# Substitutions in a nanobody against acyl carrier protein

The target is a bacterial acyl carrier protein.

Target sequence: MDRNDVSSTVFECLAAVLEIDASTISESQRFAEDLDADSIALVEFVFDLEEQFRKSAGDFAVNDDDLAELKTVGSVVDYVHAALSK

Starting nanobody, numbered sequentially rather than by an antibody scheme: QVQLVESGGGLVQTGGSLRLSCAASGRTSDIYAMGWFRQAPGKEREFVSSILRFSPLPFYANSVKGRFTISRDNAKNTVYLQMNSLKAEDTAVYYCAALSARYDSGGRRSPEYYWGQGTQVTVSS

Computed backbone of the complex, before any changes:
């Protein structure tokens, strides 16, 4: 799965959780400061990502220790892309 | 499988302070985030503050930044909301909320939401 496909799926999941238009999202945006995403919304987003990317990768999951380190949309795209490329 | 019990609400004068507590019990190991929402009469429930299980960084609604502080005690499975410089517009029922993981037979997880009963905060002049 190439990085553009990963990015598109990440944007759609995030847009659905935050109830915003995916076209307003960019990789440089920070969840807290730029998207006003709260902690509950962030966990929901991560769980939705796991469901979506399981269809492509089988056992995809975000490690609990990594969850706190994902501060920007682009960092999530990079994380998922790296995990799927292994 | 999670119960949330709020405490600490009451009547306070403008400029005053209150500290809310929310104790979680049951399957607390699956809780990933806890927070506070509030609902004033005739208004929709709104986000106040939240905190992740694995991160010390809290989140706040713009209307409460600088006045409210969320904290947690993981040993007690409890979150606190310290409310300072209270204003009339802070009057509401405050609800504790938790997001936990629900695991299926394949080990996949999905969100499950829990809410407390609410505690009334009334700010009078």
């Amino acid at each position: 799965m190439d990085r553009n496909d990963v990015s598109s799926t990440v944007f759609e999941c995030l847009a659905a959780v935050l109830e915003i238009d995916a076209s307003t999202i960019s990789e440089s945006q920070r969840f807290a400061e730029d998207l006003d995403a709260d902690s509950i919304a962030l966990v929901e987003f991560v769980f939705d990502l796991e469901e979506q990317f399981r269809k492509s990768a089988g056992d995809f999951a975000v490690n609990d220790d990594d969850l706190a380190e994902l501060k920007t949309v682009g960092s999530v795209v990079d994380y998922v892309h790296a995990a799927l490329s292994k | 499988q999670v119960q949330l019990v709020e405490s600490g609400g009451g009547l306070v004068q403008t400029g005053g302070s209150l500290r809310l507590s929310c104790a979680a019990s049951g399957r607390t190991s699956d809780i990933y985030a806890m927070g506070w929402f509030r609902q004033a009469p005739g208004k929709e429930r709104e986000f106040v503050s939240s905190i992740l299980r694995f991160s010390p960084l809290p989140f706040y609604a713009n209307s409460v930044k600088g006045r409210f502080t969320i904290s947690r005690d993981n040993a007690k499975n409890t979150v606190y909301l310290q409310m300072n410089s209270l204003k009339a517009e802070d009057t509401a029922v405050y609800y504790c909320a938790a997001l936990s993981a629900r695991y299926d037979s394949g080990g996949r997880r999905s969100p499950e939401y829990y809410w407390g009963q609410g505690t009334q905060v009334t700010v009078s002049s």

All structures and outcomes here are computed predictions, with no laboratory measurement behind them.

## 1. S100A + Y113H

Problem: The starting design is the first reference. In its CDR3, S100 grazes target F47, while Y113 rests on target I40 and hydrogen-bonds to E44. What is the verdict on S100A + Y113H?

Solution: Predicted to be beneficial, so this variant becomes the reference. A100 still grazes target F47, and H113 keeps the hydrogen bond but loses the I40 packing. Binder P111 gains contact with target E44. A closer fit around E44 may help, though neither substitution is tested alone.

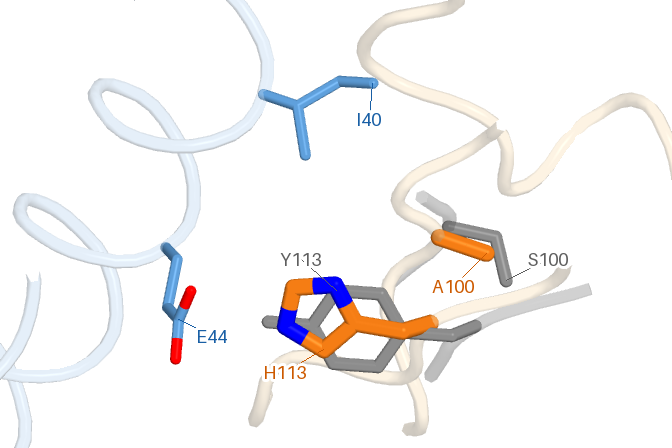
Y113H and S100A beside target I40 and E44, with old side chains gray, new ones orange and target residues blue. Throughout, dashed lines are the polar contacts of just the one model drawn; some don't hold up in repeat predictions, and the text doesn't count them.

## 2. F54V + R108Y

Problem: F54 in CDR2 lies against target D64, and R108 in CDR3 against the similarly charged target R54. Would F54V + R108Y bind more weakly than the reference, or more strongly?

Solution: More strongly, by prediction, and both substitutions carry forward. Y108 keeps the R54 contact and hydrogen-bonds to target D59. V54 only brushes the target, while neighbouring binder R53 gains a salt bridge to target D64. Relieving charge repulsion and making room for an ion pair are both plausible contributions.

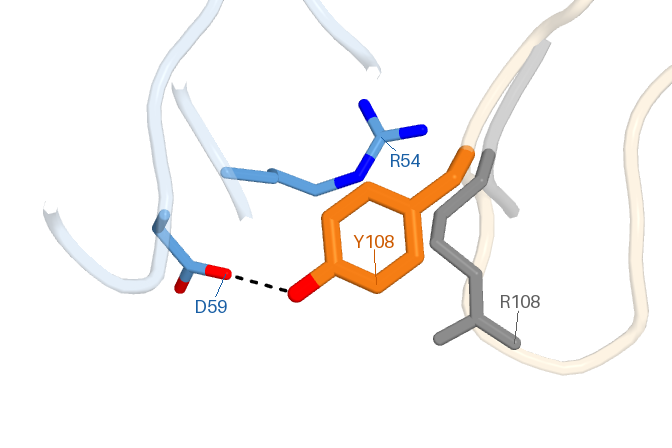
R108Y beside target R54 and D59.

## 3. R53T + R109K

Problem: R53 in CDR2 pairs with target D64. R109 in CDR3 lies on target F47, forms salt bridges with E50 and D64, and hydrogen-bonds to the V62 backbone. How does R53T + R109K change predicted affinity?

Solution: It falls sharply, and the reference stands. T53 has no steady contact, and K109 retains only target F47 and E50. Binder Y108 and H113 lose their hydrogen bonds, although L99 regains contact with target E44. Lysine keeps the charge but probably cannot reach several partners as arginine's branched tip does, and neither new residue pairs with D64.

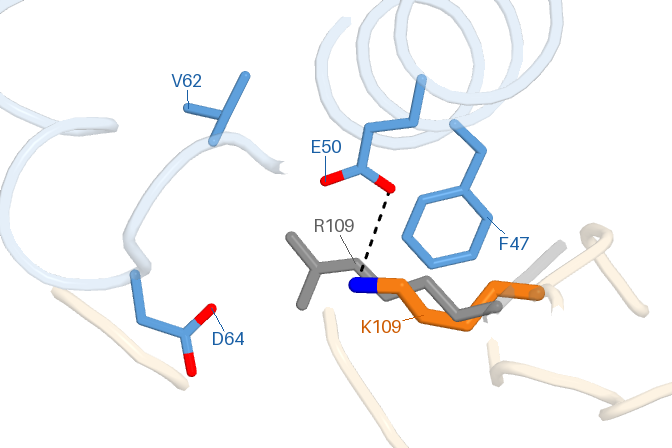
R109K with target F47, E50, V62 and D64.

## 4. Y108Q + H113R

Problem: Binder Y108 touches target R54 and hydrogen-bonds to D59, while binder H113 hydrogen-bonds to target E44. What is the verdict on Y108Q + H113R?

Solution: Predicted to be detrimental, so it is not kept. Q108 still touches R54 but loses the D59 bond. R113 forms a salt bridge with E44, and binder S50 gains contact with target I40. These additions may not repay the loss of tyrosine, since an exposed salt bridge must compete with water.

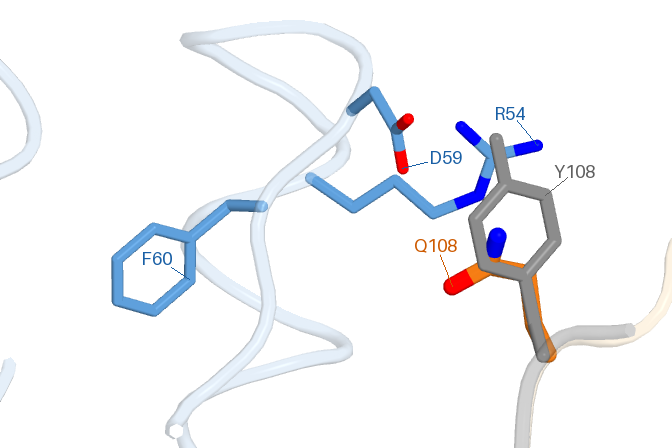
Y108Q with target R54, D59 and F60.

## 5. L52F + P111L

Problem: L52 in CDR2 sits against target S39, and P111 in CDR3 against target E44 and F47. Would L52F + P111L weaken binding or strengthen it?

Solution: Much weaker binding is predicted, and the reference stays. The variant cannot be placed reliably on the target, so contacts offer no explanation. Phenylalanine may crowd S39, or removing proline may loosen the loop.

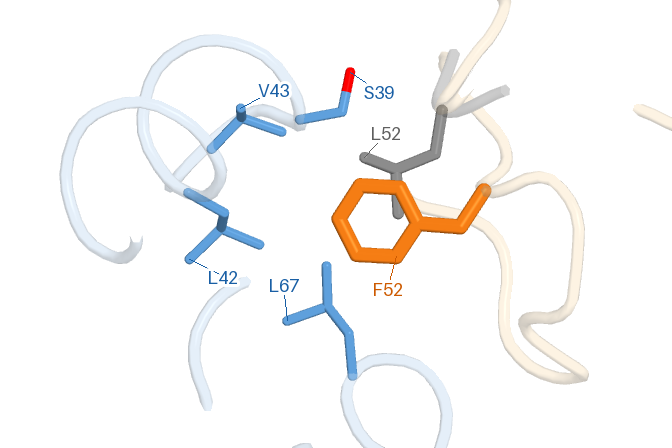
L52F with target S39, L42, V43 and L67.

## 6. L99P + R109S

Problem: L99 in CDR3 covers target I40, V43 and F47, while binder R109 links target F47, E50, V62 and D64. What happens to predicted affinity with L99P + R109S?

Solution: It drops steeply, and the variant is discarded. No dependable bound arrangement emerges. Proline restricts the backbone and serine is too short to span arginine's partners, so either could be responsible.

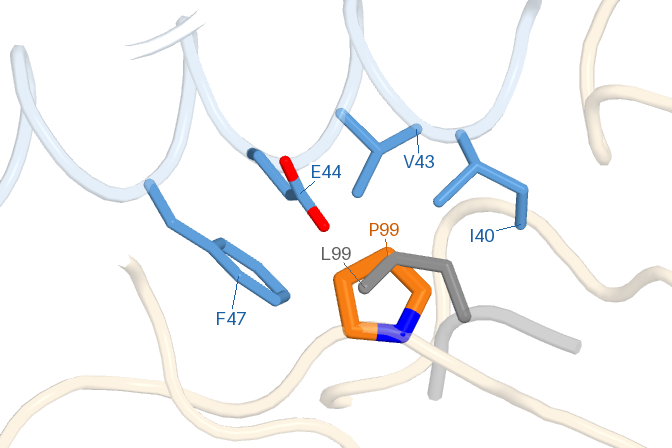
L99P with target I40, V43, E44 and F47.

## 7. S50T + L99F

Problem: S50 in CDR2 hydrogen-bonds to the side chain and backbone of target S39. Binder L99 occupies the hydrophobic patch of target I40, V43 and F47. What is the verdict on S50T + L99F?

Solution: Highly detrimental in the prediction, leaving the reference unchanged. The binder's position becomes uncertain. Both substitutions preserve general chemistry while adding bulk, which suggests that at least one site has little spare room.

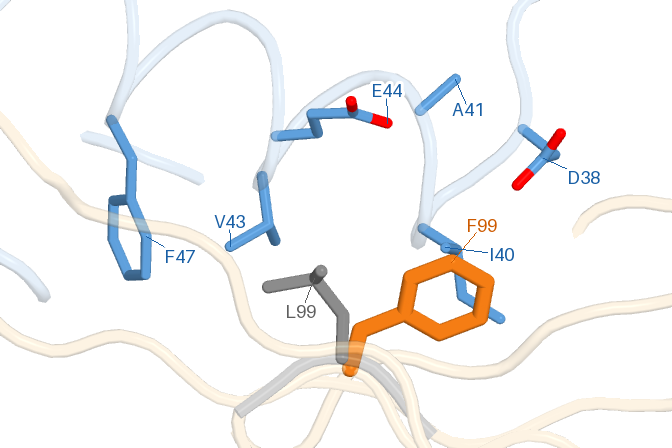
L99F laid onto the reference pose, with target D38, I40, A41, V43, E44 and F47.

## 8. Y32W + L52R

Problem: Y32 in CDR1 nestles among target V43, F47, D64 and L67, hydrogen-bonding to D64. Binder L52 touches target S39. Would Y32W + L52R bind more weakly or more strongly?

Solution: Far more weakly, by prediction, so neither substitution is kept. There is no trustworthy complex to inspect. Tryptophan is larger and lacks tyrosine's hydroxyl, while arginine brings charge to a leucine site, and either might disrupt the fit.

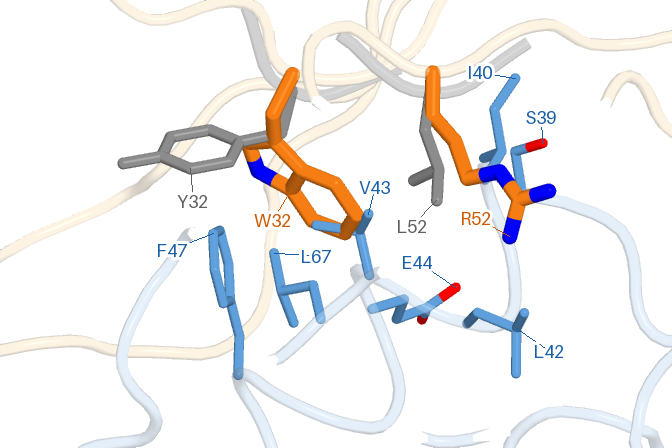
Y32W and L52R laid onto the reference pose, with target residues including S39, V43, F47 and L67.

## 9. L52T + F59H

Problem: In CDR2, L52 meets target S39, and F59 spreads across target A32, A37, D38, S39 and L42. How does predicted affinity respond to L52T + F59H?

Solution: It falls a long way, and the reference holds. Neither new residue keeps a steady target contact, and binder R53 loses its salt bridge to target D64. Making both positions more polar probably unseats CDR2.

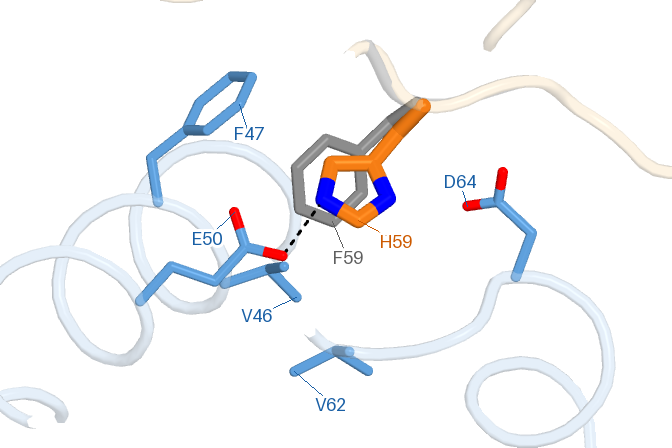
F59H with the old binder laid onto the new pose, showing target V46, F47, E50, V62 and D64.

## 10. L99W + A101M

Problem: Binder L99 contacts target I40, V43 and F47, and A101 in CDR3 also meets that F47. What is the verdict on L99W + A101M?

Solution: Predicted to be severely detrimental, and not carried forward. The variant has no convincing placement. Both replacements are hydrophobic but larger, so they may overfill the space around target F47.

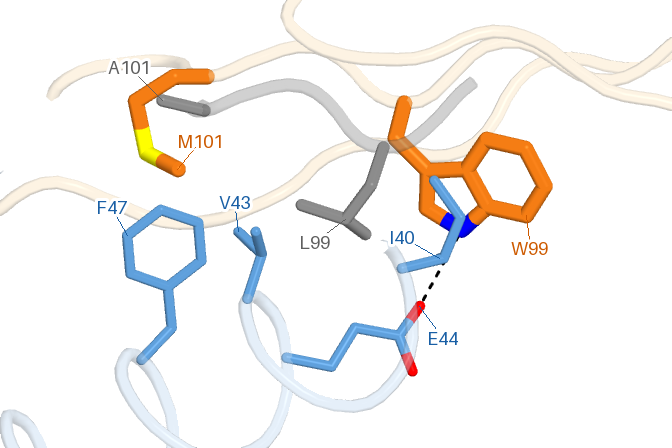
L99W and A101M with target I40, V43, E44 and F47.

## 11. R109L + H113W

Problem: Binder R109 bridges target E50 and D64, and binder H113 hydrogen-bonds to target E44. Would R109L + H113W give weaker binding than the reference, or stronger?

Solution: Much weaker binding is expected, and the reference remains. The modelled complex is too uncertain to assign contacts. Leucine can form neither of arginine's salt bridges, a likely cost, though tryptophan's bulk may also contribute.

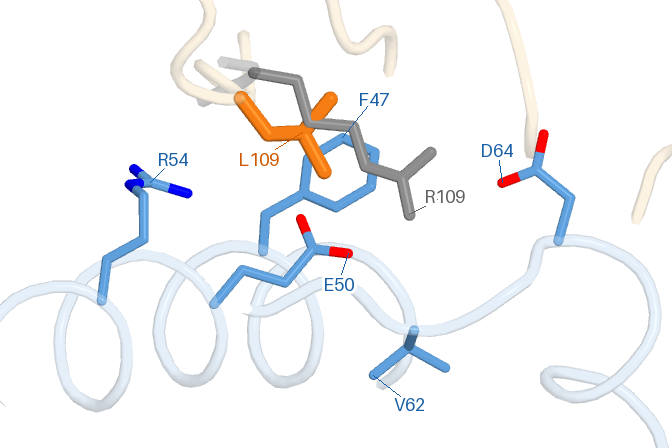
R109L laid onto the reference pose, with target F47, E50, R54, V62 and D64.

## 12. R53K + R109V

Problem: Binder R53 and R109 both pair with target D64, and R109 also reaches target F47, E50 and V62. What does R53K + R109V do to predicted affinity?

Solution: It falls greatly, and the variant is set aside. No reliable binding geometry appears. Lysine preserves the charge at position 53, so the short, uncharged valine is the likelier cause, although this pair cannot separate them.

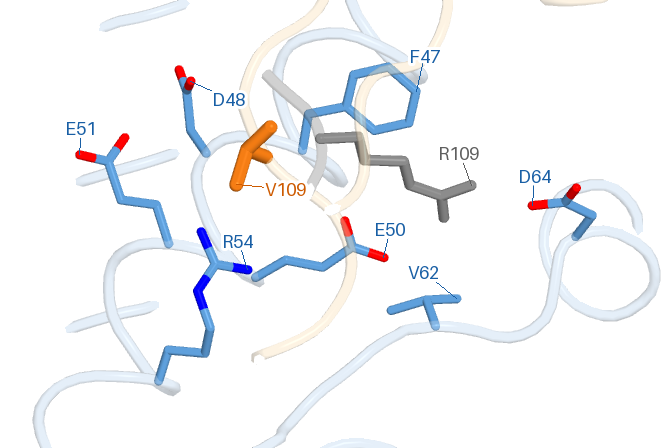
R109V laid onto the reference pose, with target residues including F47, E50, V62 and D64.

## 13. F59V + L99I

Problem: Binder F59 spans target A32, A37, D38, S39 and L42, while binder L99 covers target I40, V43 and F47. What is the verdict on F59V + L99I?

Solution: Predicted to be highly beneficial, making this the new reference. V59 retains only target A32. I99 keeps target I40 and V43 and trades F47 for E44, while binder S50 now nestles against target S39.

The contacts alone do not explain so large a gain. A smaller, still nonpolar residue at 59 may let CDR2 settle closer, and isoleucine's branching may suit the target helix better.

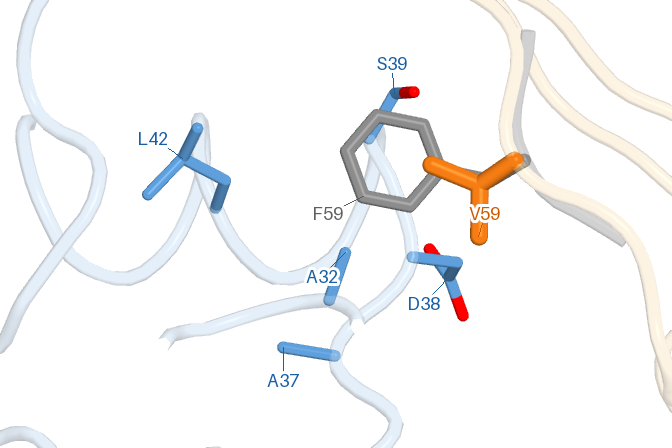
F59V with target A32, A37, D38, S39 and L42.

## 14. I99D + Y108D

Problem: Binder I99 rests on target I40, V43 and E44. Binder Y108 lies against target R54 and D59, hydrogen-bonding to the latter. Would I99D + Y108D bind more weakly or more strongly?

Solution: Far more weakly, as modelled, so the reference is retained. The variant finds no credible position. Although D108 could in principle pair with R54, both aspartates would sit near target acids, E44 and D59, and D99 would also put charge on a hydrophobic patch.

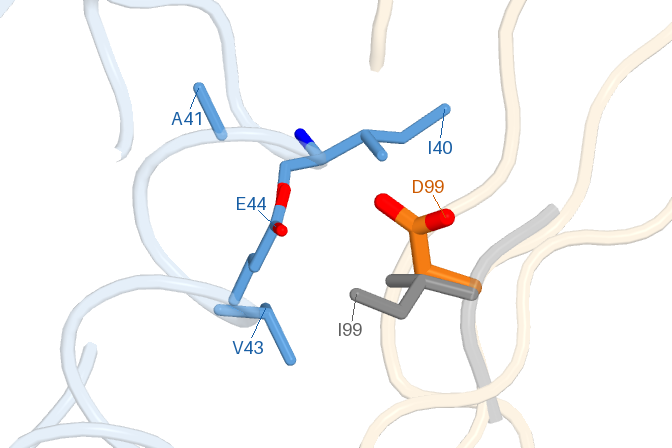
I99D laid onto the reference pose, with target I40, A41, V43 and E44.

## 15. Y32L + H113Y

Problem: Binder Y32 contacts target V43, F47 and L67 and hydrogen-bonds to D64. In this reference, binder H113 only skims target I40 and E44. How does Y32L + H113Y change predicted affinity?

Solution: It falls, and neither substitution is kept. L32 still touches target V43, F47 and D64 but loses L67 and the hydrogen bond. Y113 recovers its I40 packing and E44 bond, while binder R53 loses its salt bridge and P111 its E44 contact. The losses around target D64 plausibly outweigh the restored contacts.

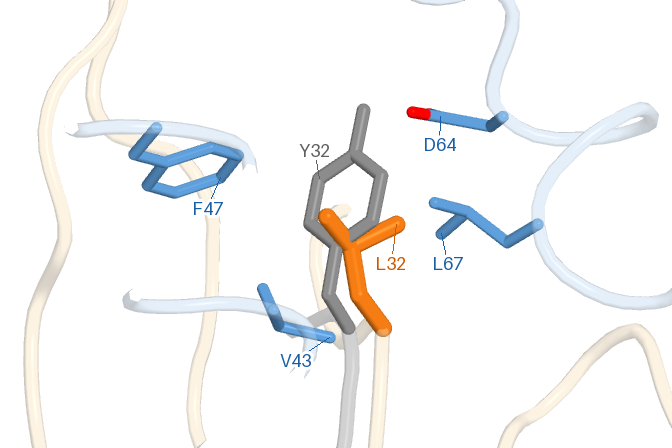
Y32L with target V43, F47, D64 and L67.

## 16. A98M + R109E

Problem: A98 in CDR3 lightly touches target I40, and binder R109 pairs with target E50 and D64. What is the verdict on A98M + R109E?

Solution: Predicted to be strongly detrimental, so the reference stands. How the variant would sit is unresolved. Reversing the charge at 109 probably turns attraction into repulsion, and any effect of methionine cannot be separated out.

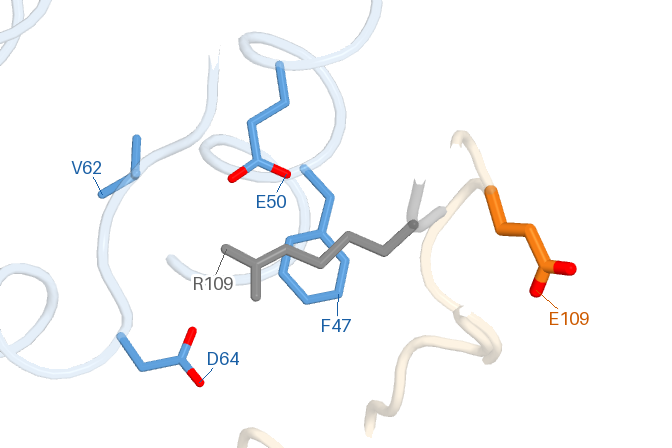
R109E laid onto the reference pose, with target F47, E50, V62 and D64.

## 17. A97I + I99V

Problem: A97 in CDR3 grazes target I40, while binder I99 meets target I40, V43 and E44. Would A97I + I99V weaken binding or strengthen it?

Solution: Weaker binding is predicted, and the variant is dropped. I97 now presses against I40, while V99 keeps I40 and V43 but no longer reaches E44. Extra bulk at 97 apparently fails to compensate for a shorter side chain at 99, and may itself disturb the fit.

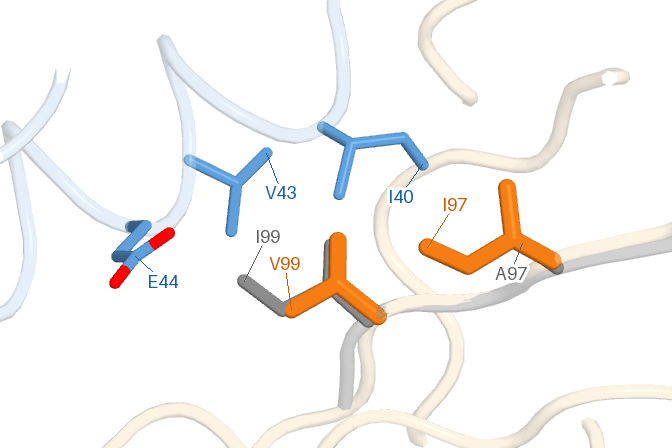
I99V and A97I with target I40, V43 and E44.

## 18. A101E + R109L

Problem: Binder A101 and R109 both lie on target F47, with R109 also engaging target E50, V62 and D64. What happens to predicted affinity with A101E + R109L?

Solution: It declines steeply, and the reference is unchanged. As in the other R109L variant, no dependable complex forms. Removing a positive charge and adding a negative one probably suits this acidic surface poorly.

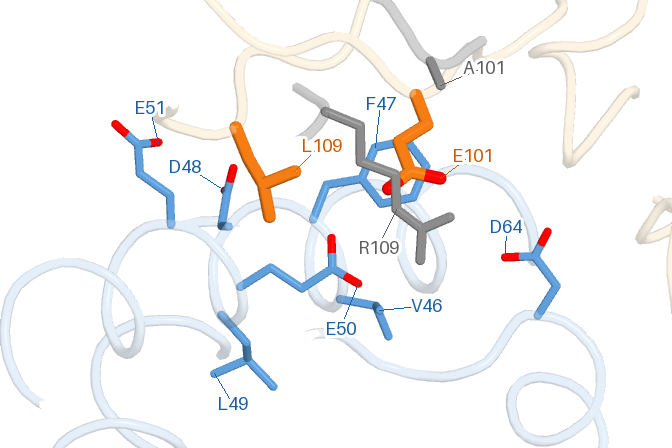
R109L and A101E laid onto the reference pose, with target residues including F47, D48, E50 and D64.

## 19. S55D + V59F

Problem: In CDR2, S55 touches target A68, and V59 touches target A32. What is the verdict on S55D + V59F?

Solution: Predicted to be detrimental, so it is not adopted. D55 keeps the A68 contact, and F59 spreads over target A32, A37, D38 and S39. However, binder S50 loses its S39 packing and binder R53 its salt bridge to target D64. The ring may hold CDR2 away from S39, but the added negative charge could also be responsible.

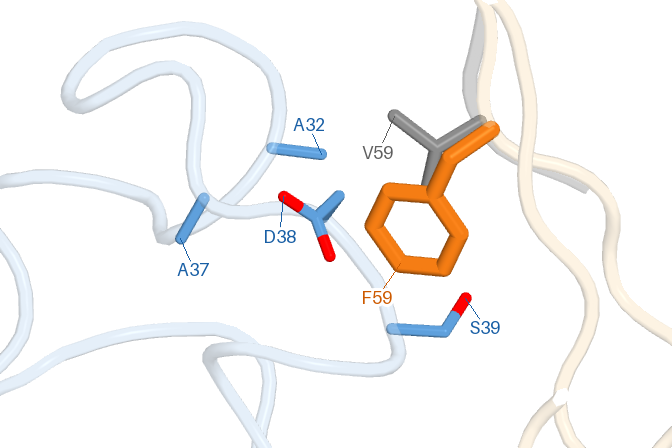
V59F with target A32, A37, D38 and S39.

## What this target wants from a binder

The best design is variant 13, with predicted binding far stronger than that of the start. It carries F54V + F59V + L99I + S100A + R108Y + Y113H.

Final sequence: QVQLVESGGGLVQTGGSLRLSCAASGRTSDIYAMGWFRQAPGKEREFVSSILRVSPLPVYANSVKGRFTISRDNAKNTVYLQMNSLKAEDTAVYYCAAIAARYDSGGYRSPEHYWGQGTQVTVSS

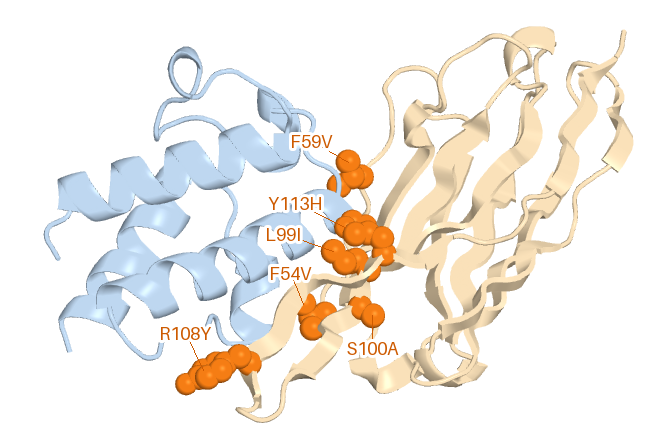
The whole final complex, with the target pale blue, the binder pale orange and side chains that differ from the start as orange spheres.

The predictions favor a binder that covers the hydrophobic helix face of target I40, V43 and F47 and supplies partners for the surrounding acids. Because substitutions come in pairs, preferences at single positions remain inferences.

On that face, they favor isoleucine at binder position 99, a small alanine at 101, proline at 111 and tyrosine at 32, which also hydrogen-bonds to target D64. Around it, they favor arginine at 109 for target E50 and D64, arginine at 53 for D64, and tyrosine at 108 beside target R54 and D59. Every variant that replaces binder R109 fares far worse, even with lysine. In CDR2, they favor serine at 50 to hydrogen-bond with target S39, leucine at 52, and compact valines at 54 and 59.

The predictions disfavor acidic residues facing this acidic surface, aromatic bulk or proline at binder position 99, and polar replacements at 52 and 59. They favor a close fit over extra contacts that come at the expense of the interactions with target S39 and D64.